A phenylalanine in a surface loop, followed by two isoleucines, marked the site on the target, the tRNA threonylcarbamoyladenosine biosynthesis protein TsaE from the Bacteroidota/Chlorobiota group. The binder set against it was a minibinder of 77 residues.

Target sequence: MGRDFAITTKNETETINLGVKIASSLKNGDVIALYGDLGSGKTRLAKGICQGLDVKQMVNSPTFIIVNEYNSSKFHNIFHFDLYRLKSEDEILAMGFEDYMNNRGIILIEWPEHAERLLPLDTVKIHISHSAENENERWIKVEGIAI

Starting binder sequence: SSLNFADYFTKEEAHEYLKKQPKLKDLFYEFLEEKGLDIDDYKELAEELIEYIKENGKKQGFSEKMIDFYIDLLFRP

Modelled complex:
Amino acid sequence: MGRDFAITTKNETETINLGVKIASSLKNGDVIALYGDLGSGKTRLAKGICQGLDVKQMVNSPTFIIVNEYNSSKFHNIFHFDLYRLKSEDEILAMGFEDYMNNRGIILIEWPEHAERLLPLDTVKIHISHSAENENERWIKVEGIAI
Amino acid sequence: SSLNFADYFTKEEAHEYLKKQPKLKDLFYEFLEEKGLDIDDYKELAEELIEYIKENGKKQGFSEKMIDFYIDLLFRP
Repeated sequence: MGRDFAITTKNETETINLGVKIASSLKNGDVIALYGDLGSGKTRLAKGICQGLDVKQMVNSPTFIIVNEYNSSKFHNIFHFDLYRLKSEDEILAMGFEDYMNNRGIILIEWPEHAERLLPLDTVKIHISHSAENENERWIKVEGIAI
Repeated sequence: SSLNFADYFTKEEAHEYLKKQPKLKDLFYEFLEEKGLDIDDYKELAEELIEYIKENGKKQGFSEKMIDFYIDLLFRP
């Protein structure tokens, strides 16, 4: 049964709202990998997901650190990674990434390319790209979850 | 050349670094606010930023090792 879908969002609010909808199907231990270029909306989608997980903290990209940890009233901790500045799988392993994966929290990963071989088989993969025709629109492909 | 996380920290040090790095980020953002810099322009004041993080990180009890790694992370190509 296919669980993949694609959607166009017309603005930032719709992208955040999609994240909220995705969160309703998540459970502790799930891993979400966010793919897309700079400015594509990965962090906006992550903000929506965290909002749907009842995170009250400010959600910003951890580009200038490696990981943010958020608290939730409904779930275990949420770990929000940005792996852009890590250059290899070896660095990701050395930081204890697998220990986070074995935690029963929810994991959001921006720039997951170097961690690809470390992701669980059932990782939710989300690709976000700009629309060439409308600067506020985003093309979002979601794999591995139904909403 | 960039420091290699895998060779630089023991497992215990890596865990401690990741736990404490948000406070190092706070120092970085405080510097940007104090200087009126946009986040994309921090390299224009590289020497001042490095000095700020070293001095204030030390005051907050961060090891020189953690501070040096954070600075390396900010200035990776």

All structures and effects came from computed models and their interface scores, and none was measured in the laboratory.

At the start, binder residues F28, I39, Y42 and L74 surrounded the target's F64, while binder F5 and L18 lay against target I66 and M95. The binder's Q21, Y70 and R76 made hydrogen bonds to the target backbone, and its K11 and R76 formed salt bridges. Each step altered the best binder so far, the incumbent, and was judged against it.

The first step changed Y to Q at position 42, a loop position where the tyrosine rested against target F64. Predicted affinity was lower, and the starting design remained the incumbent. The variant could not be placed reliably on the target, but a smaller, polar amide was probably a poor substitute for a ring beside a phenylalanine.

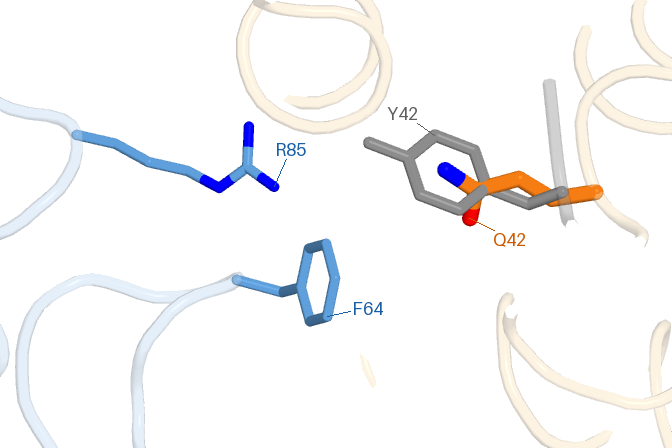
Y to Q at position 42, with the old side chain in gray, the new one in orange, and target residues F64 and R85 in blue. Throughout, dashed lines are the polar contacts of just the one model drawn; some don't hold up in repeat predictions, and the text doesn't count them.

Step 2 combined K to N at position 11, Y to K at position 17 and R to E at position 76. Binder K11 had paired with target D99, Y17 had grazed target I66, and R76 had bonded to the target's R85 backbone and E91 carboxylate. The combination was inferior by the score and was dropped. No dependable model emerged. Removing both salt bridges and placing an acid near target E91 was a plausible cause, although no single change could be blamed.

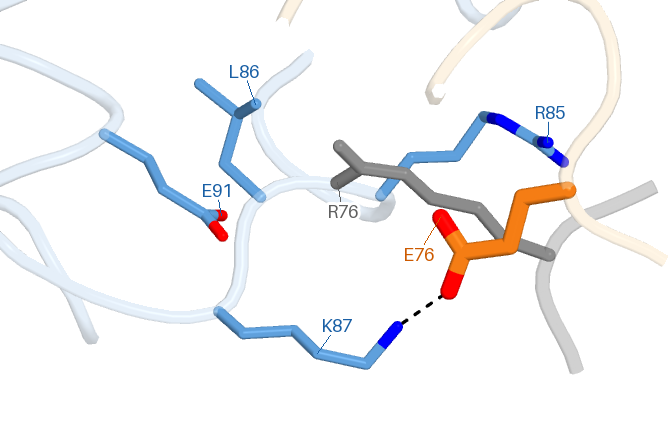
R to E at position 76, with target R85, L86, K87 and E91.

Step 3 changed H to K at position 15, in the first helix, where the histidine had no consistent contact with the target. Predicted binding was improved, and this variant became the incumbent. The lysine only just reached target D99. Attraction between opposite charges may have helped, since it acts even without a close salt bridge.

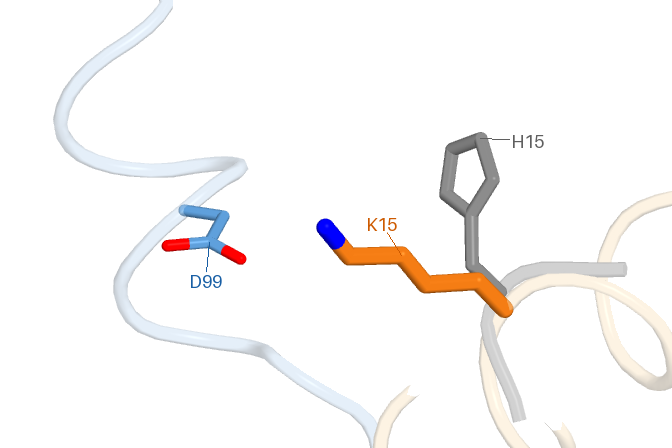
H to K at position 15, with target D99.

Step 4 changed A to V at position 6, A to Q at position 14 and F to W at position 28. In the binder, A6 had rested on target D90, A14 had brushed target A94 and M95, and F28 had lain against target F64. Predicted affinity was much lower, and the set was discarded. The new contacts were uncertain. Each replacement was larger than the original, so crowding at one or more positions was a reasonable guess.

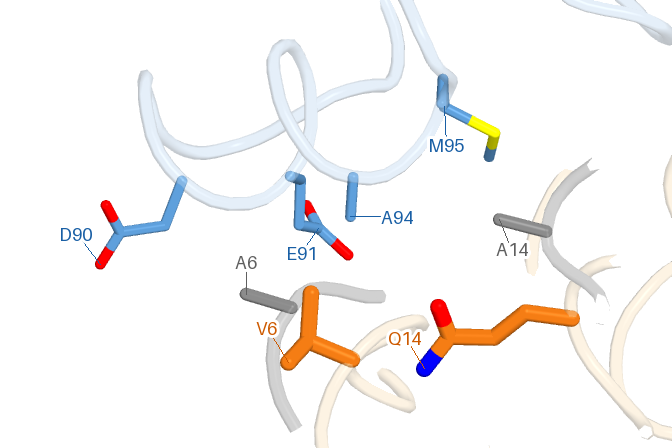
A to V at position 6 and A to Q at position 14, with target D90, E91, A94 and M95.

Step 5 changed only A to Y at position 14, replacing the methyl group that lightly touched target A94 and M95. This was predicted to diminish binding greatly, so the alanine stayed. Again there was no trustworthy pose. Both variants with a larger residue here had fared badly, suggesting that the binder's first helix passed too close to the target to accommodate bulk.

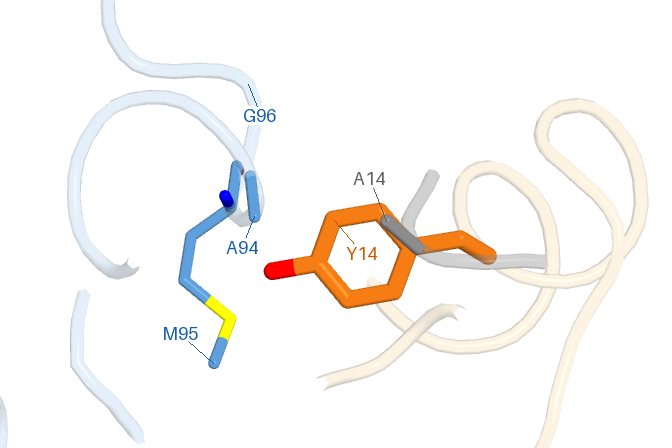
A to Y at position 14, with target A94, M95 and G96.

Step 6 changed Y to F at position 70, in the third helix, where the tyrosine made a hydrogen bond to the backbone of target F64. Predicted binding was reduced, and the incumbent stood. Although the variant's placement was uncertain, the chemistry was simple: phenylalanine lacks only the hydroxyl, so loss of that hydrogen bond was the likely cost.

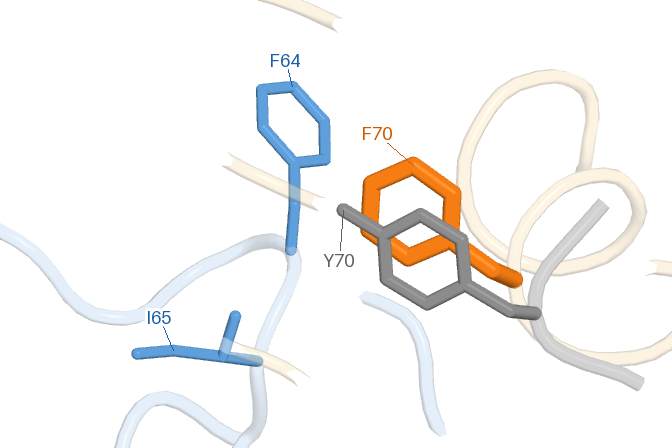
Y to F at position 70, with target F64 and I65.

Step 7 changed L to F at position 73, a turn further along the same helix, where the leucine leaned on target R85. Predicted affinity was much higher, and the change was carried forward. The ring kept that contact and also reached target F64, I65 and I66, while binder Y29 came against target F64. The larger side chain apparently filled space along the hydrophobic loop that leucine had left open.

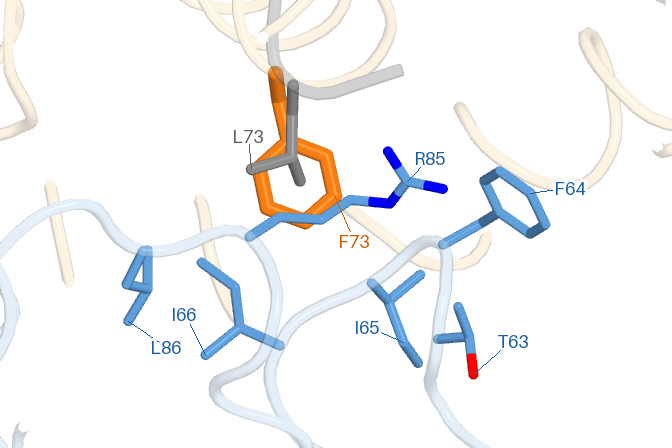
L to F at position 73, with target T63, F64, I65, I66, R85 and L86.

Step 8 changed N to S at position 4, in the binder's opening loop, where the asparagine skimmed target E91. Predicted binding was essentially unchanged, and the asparagine was retained. Serine sat more closely against target E91, but exchanging one small polar residue for another seemed to matter little here.

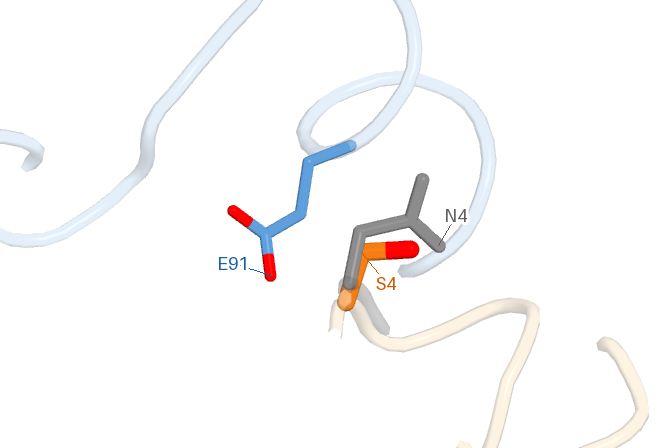
N to S at position 4, with target E91.

Step 9 changed Y to K at position 42, replacing the ring that lay against target F64. The variant was far inferior by the score and was set aside. Lysine found no lasting contact with the target. Binder K11 also lost its salt bridge to target D99, although the backbone of binder R76 gained a hydrogen bond to target R85. Together with the earlier glutamine, this suggested that flexible polar side chains could not replace the ring's packing surface.

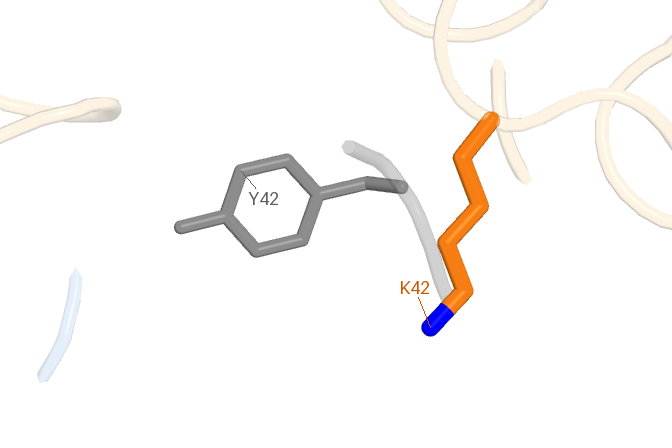
Y to K at position 42, with the old binder laid onto the new pose and no target residue near enough to be drawn.

Step 10 joined P to G at position 22, L to I at position 37 and L to V at position 74. Binder P22 had grazed target I65, L37 had no regular partner on the target, and L74 had pressed against target F64. Together they were predicted to boost binding, and all three entered the incumbent.

The glycine still grazed target I65 and the isoleucine remained out of steady contact. The valine stayed against target F64, and its backbone made a hydrogen bond to target R85. A backbone hydrogen bond to target E91 passed from binder F5, which no longer touched that glutamate, to binder L3, and the salt bridge from binder K11 to target D99 disappeared. The binder may have settled into a better fit, but the credit could not be divided among the changes.

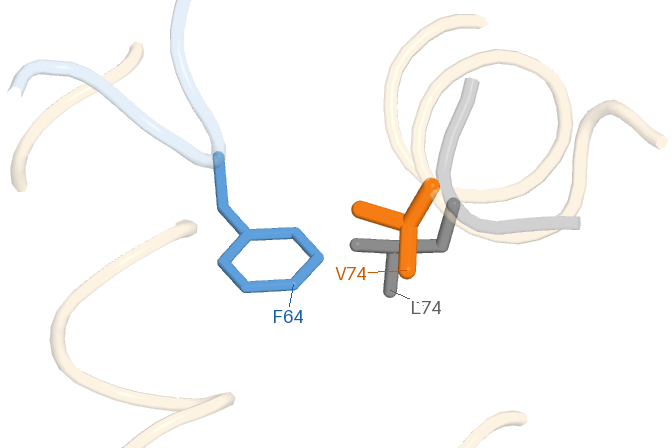
L to V at position 74, with target F64.

Step 11 changed L to N at position 18, where the leucine extended from the first helix to target I66, V67, M95 and Y100. Predicted binding was sharply reduced, and the leucine was kept. Asparagine made a hydrogen bond to the backbone of target M95 but gave up the packing, and the bond to target E91 returned from binder L3 to F5. The two side chains are similar in size, so this patch probably needed leucine's hydrophobic character.

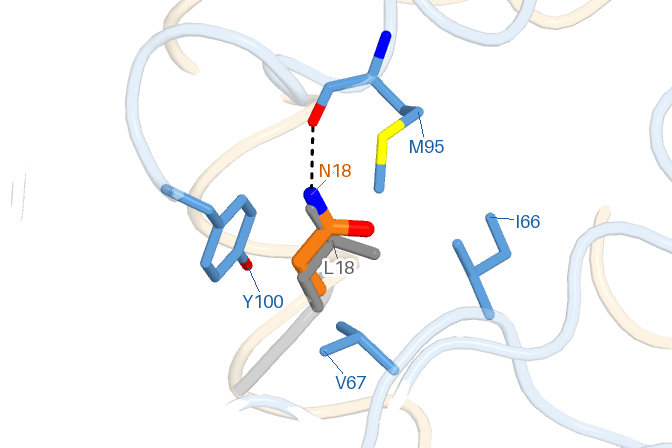
L to N at position 18, with target I66, V67, M95 and Y100.

Step 12 changed F to L at position 5, a loop residue whose ring spanned target I66, A94 and M95. Predicted affinity was far lower, and the incumbent held. Of those partners, leucine retained only M95, and a new contact between binder F69 and target I66 did not compensate. Hydrophobicity alone appeared insufficient without the reach of the ring.

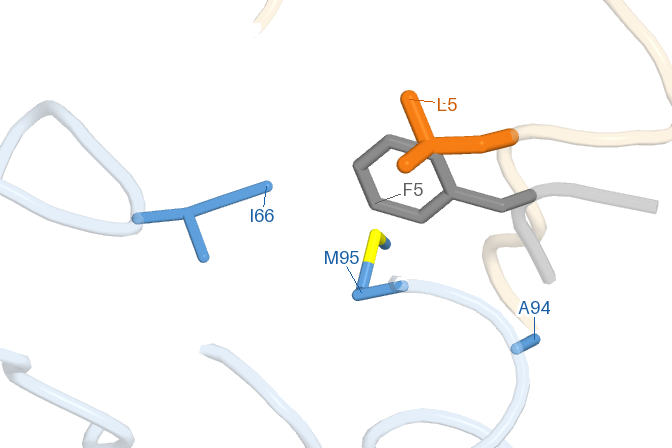
F to L at position 5, with target I66, A94 and M95.

Step 13 changed R to Y at position 76, near the binder's C terminus. The arginine had bonded to the backbone of target R85, lain along target K87 and formed a salt bridge with target E91. The change was predicted to diminish binding severely and was rejected. No reliable structure was obtained. Neither tyrosine nor the earlier glutamate could supply a positive charge, which fitted a need for arginine's pairing with target E91.

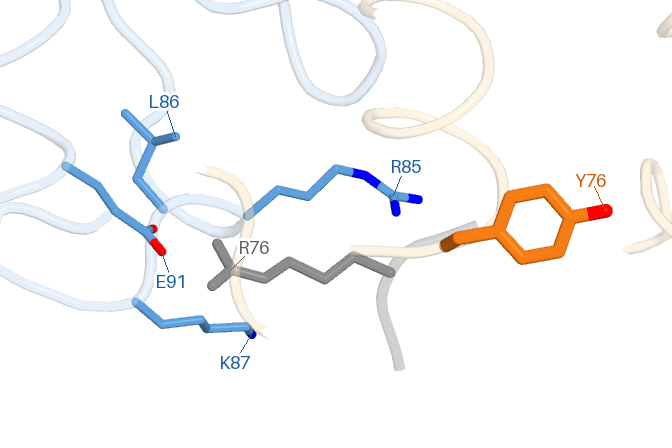
R to Y at position 76, with target R85, L86, K87 and E91.

Step 14 changed K to R at position 23 and Y to M at position 29, both in the first helix. The lysine had no persistent target contact, while the tyrosine touched target F64. The pair was superior by the score and gave the new incumbent. Neither new residue engaged the target steadily, but binder K25 gained hydrogen bonds to the backbone of target S61 and T63. The benefit may therefore have been indirect, and the contacts did not reveal which change produced it.

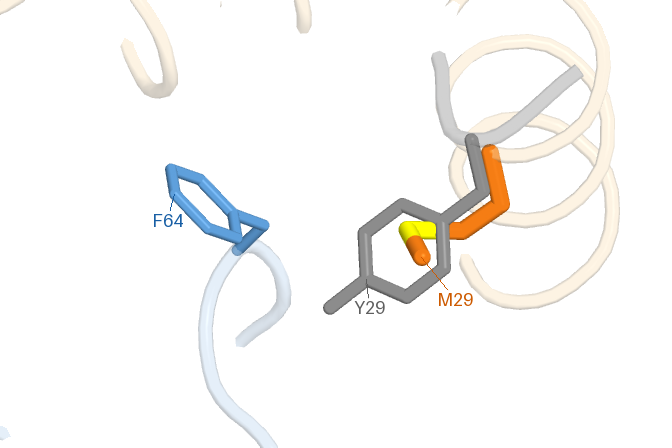
Y to M at position 29, with target F64.

Step 15 changed Q to L at position 21, where the glutamine lay against target I65 and made hydrogen bonds to the backbone of target I66 and V67. Predicted binding was greatly reduced, so the glutamine remained. Leucine contacted target I65 and I66, but its side chain could form no hydrogen bonds. Among other shifts, binder F5 and L18 both lost contact with target I66. The amide had probably satisfied the target's polar backbone while holding the first helix in register.

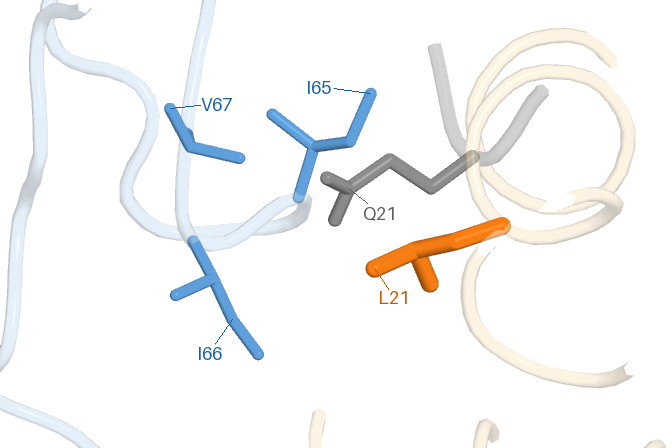
Q to L at position 21, with target I65, I66 and V67.

Step 16 changed Q to F at position 21, putting a ring in place of the amide bonded to target I66 and V67. Predicted affinity was again much lower, and the incumbent was unaltered. The complex could not be modelled with confidence. Like leucine, phenylalanine lacked the amide's hydrogen bonding groups, the simplest explanation for both results.

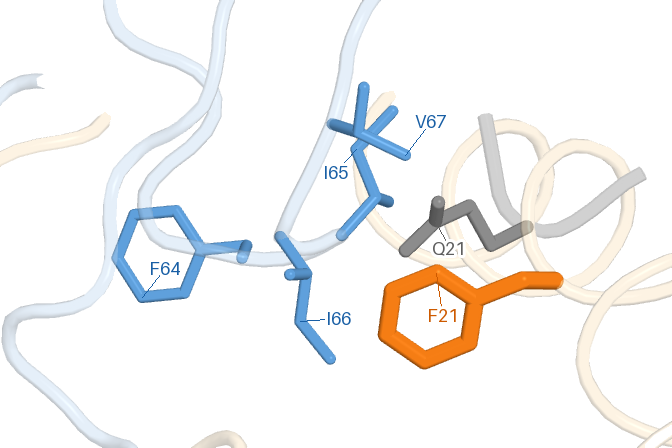
Q to F at position 21, with target F64, I65, I66 and V67.

Step 17 changed S to D at position 2, where the serine made glancing contact with target E91. The variant was about equal by the score and was not adopted. Aspartate touched the same glutamate just as lightly. Like charges might have repelled, but exposure to water at the chain's end presumably softened any effect.

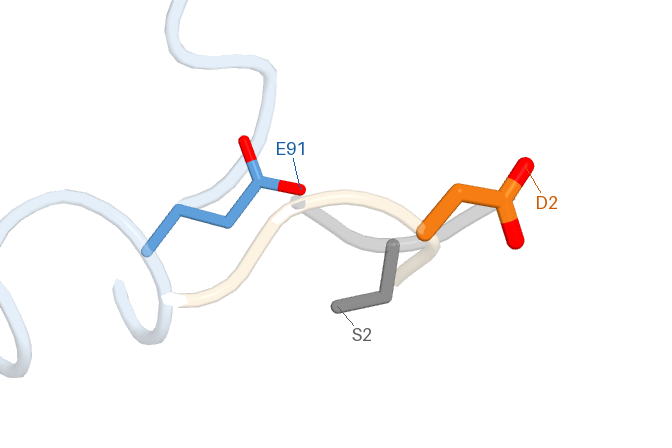
S to D at position 2, with target E91.

Step 18 changed Y to A at position 70, removing both the ring and the hydroxyl that bonded to the backbone of target F64. Predicted binding was strongly reduced, and the tyrosine stayed. Alanine made no stable target contact. Binder M29 and L32 moved against target F64 and binder I39 against target T63, while binder K25 lost its hydrogen bond to that threonine. The penalty exceeded that for phenylalanine, hinting that the ring mattered as well as the hydroxyl, though the two were tested on different incumbents.

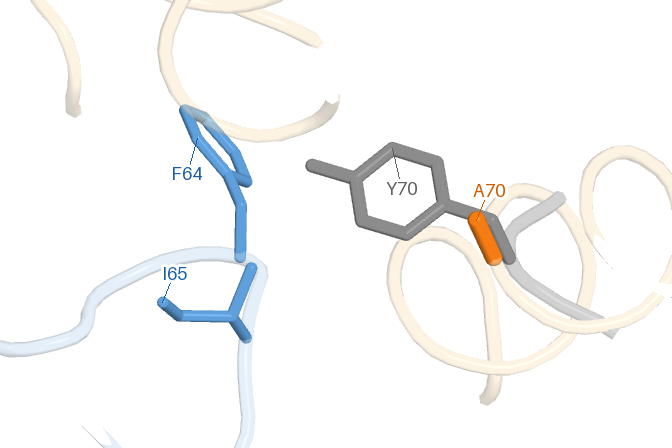
Y to A at position 70, with target F64 and I65.

The best design overall was the incumbent from step 14, carrying K15, G22, R23, M29, I37, F73 and V74 as its new residues. Its predicted affinity was much higher than that of the start, and its interface was modelled with confidence.

Final binder sequence: SSLNFADYFTKEEAKEYLKKQGRLKDLFMEFLEEKGIDIDDYKELAEELIEYIKENGKKQGFSEKMIDFYIDFVFRP

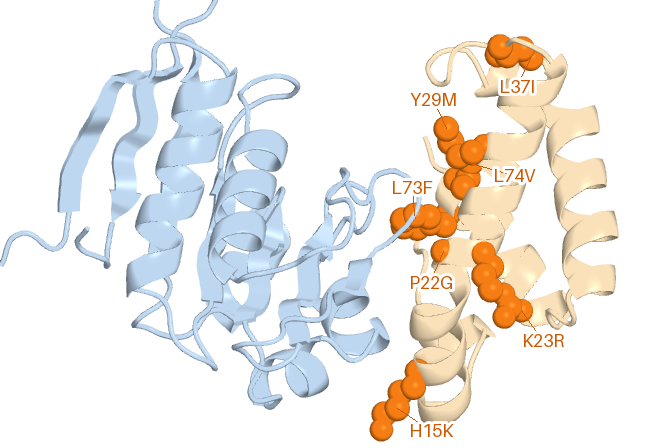
The whole final complex, with the target in pale blue, the binder in pale orange, and side chains that differ from the start as orange spheres.

The predictions favored a binder that covered the target's hydrophobic loop and the neighboring patch around its M95. Target F64 was enclosed by binder F28, I39, Y42 and V74, with a ring preferred at position 42. An aromatic residue at binder position 73 extended that cover across target I65 and I66 and gave the clearest gain from a single change. Near target M95, the models preferred a phenylalanine at binder position 5, a hydrophobic leucine at 18 and a small alanine at 14.

They also favored polar groups directed at the target backbone: the binder's glutamine at 21, tyrosine at 70 and perhaps lysine at 25, along with an arginine at 76 that also paired with target E91. A lysine at binder position 15, near target D99, was predicted to help, while positions 2 and 4 tolerated the small polar replacements tried. The changes to avoid, by these predictions, were bulk at 14, a smaller side chain at 5, polar replacements at 18 or 42, and any that removed the hydrogen bonds or charge at 21, 70 or 76.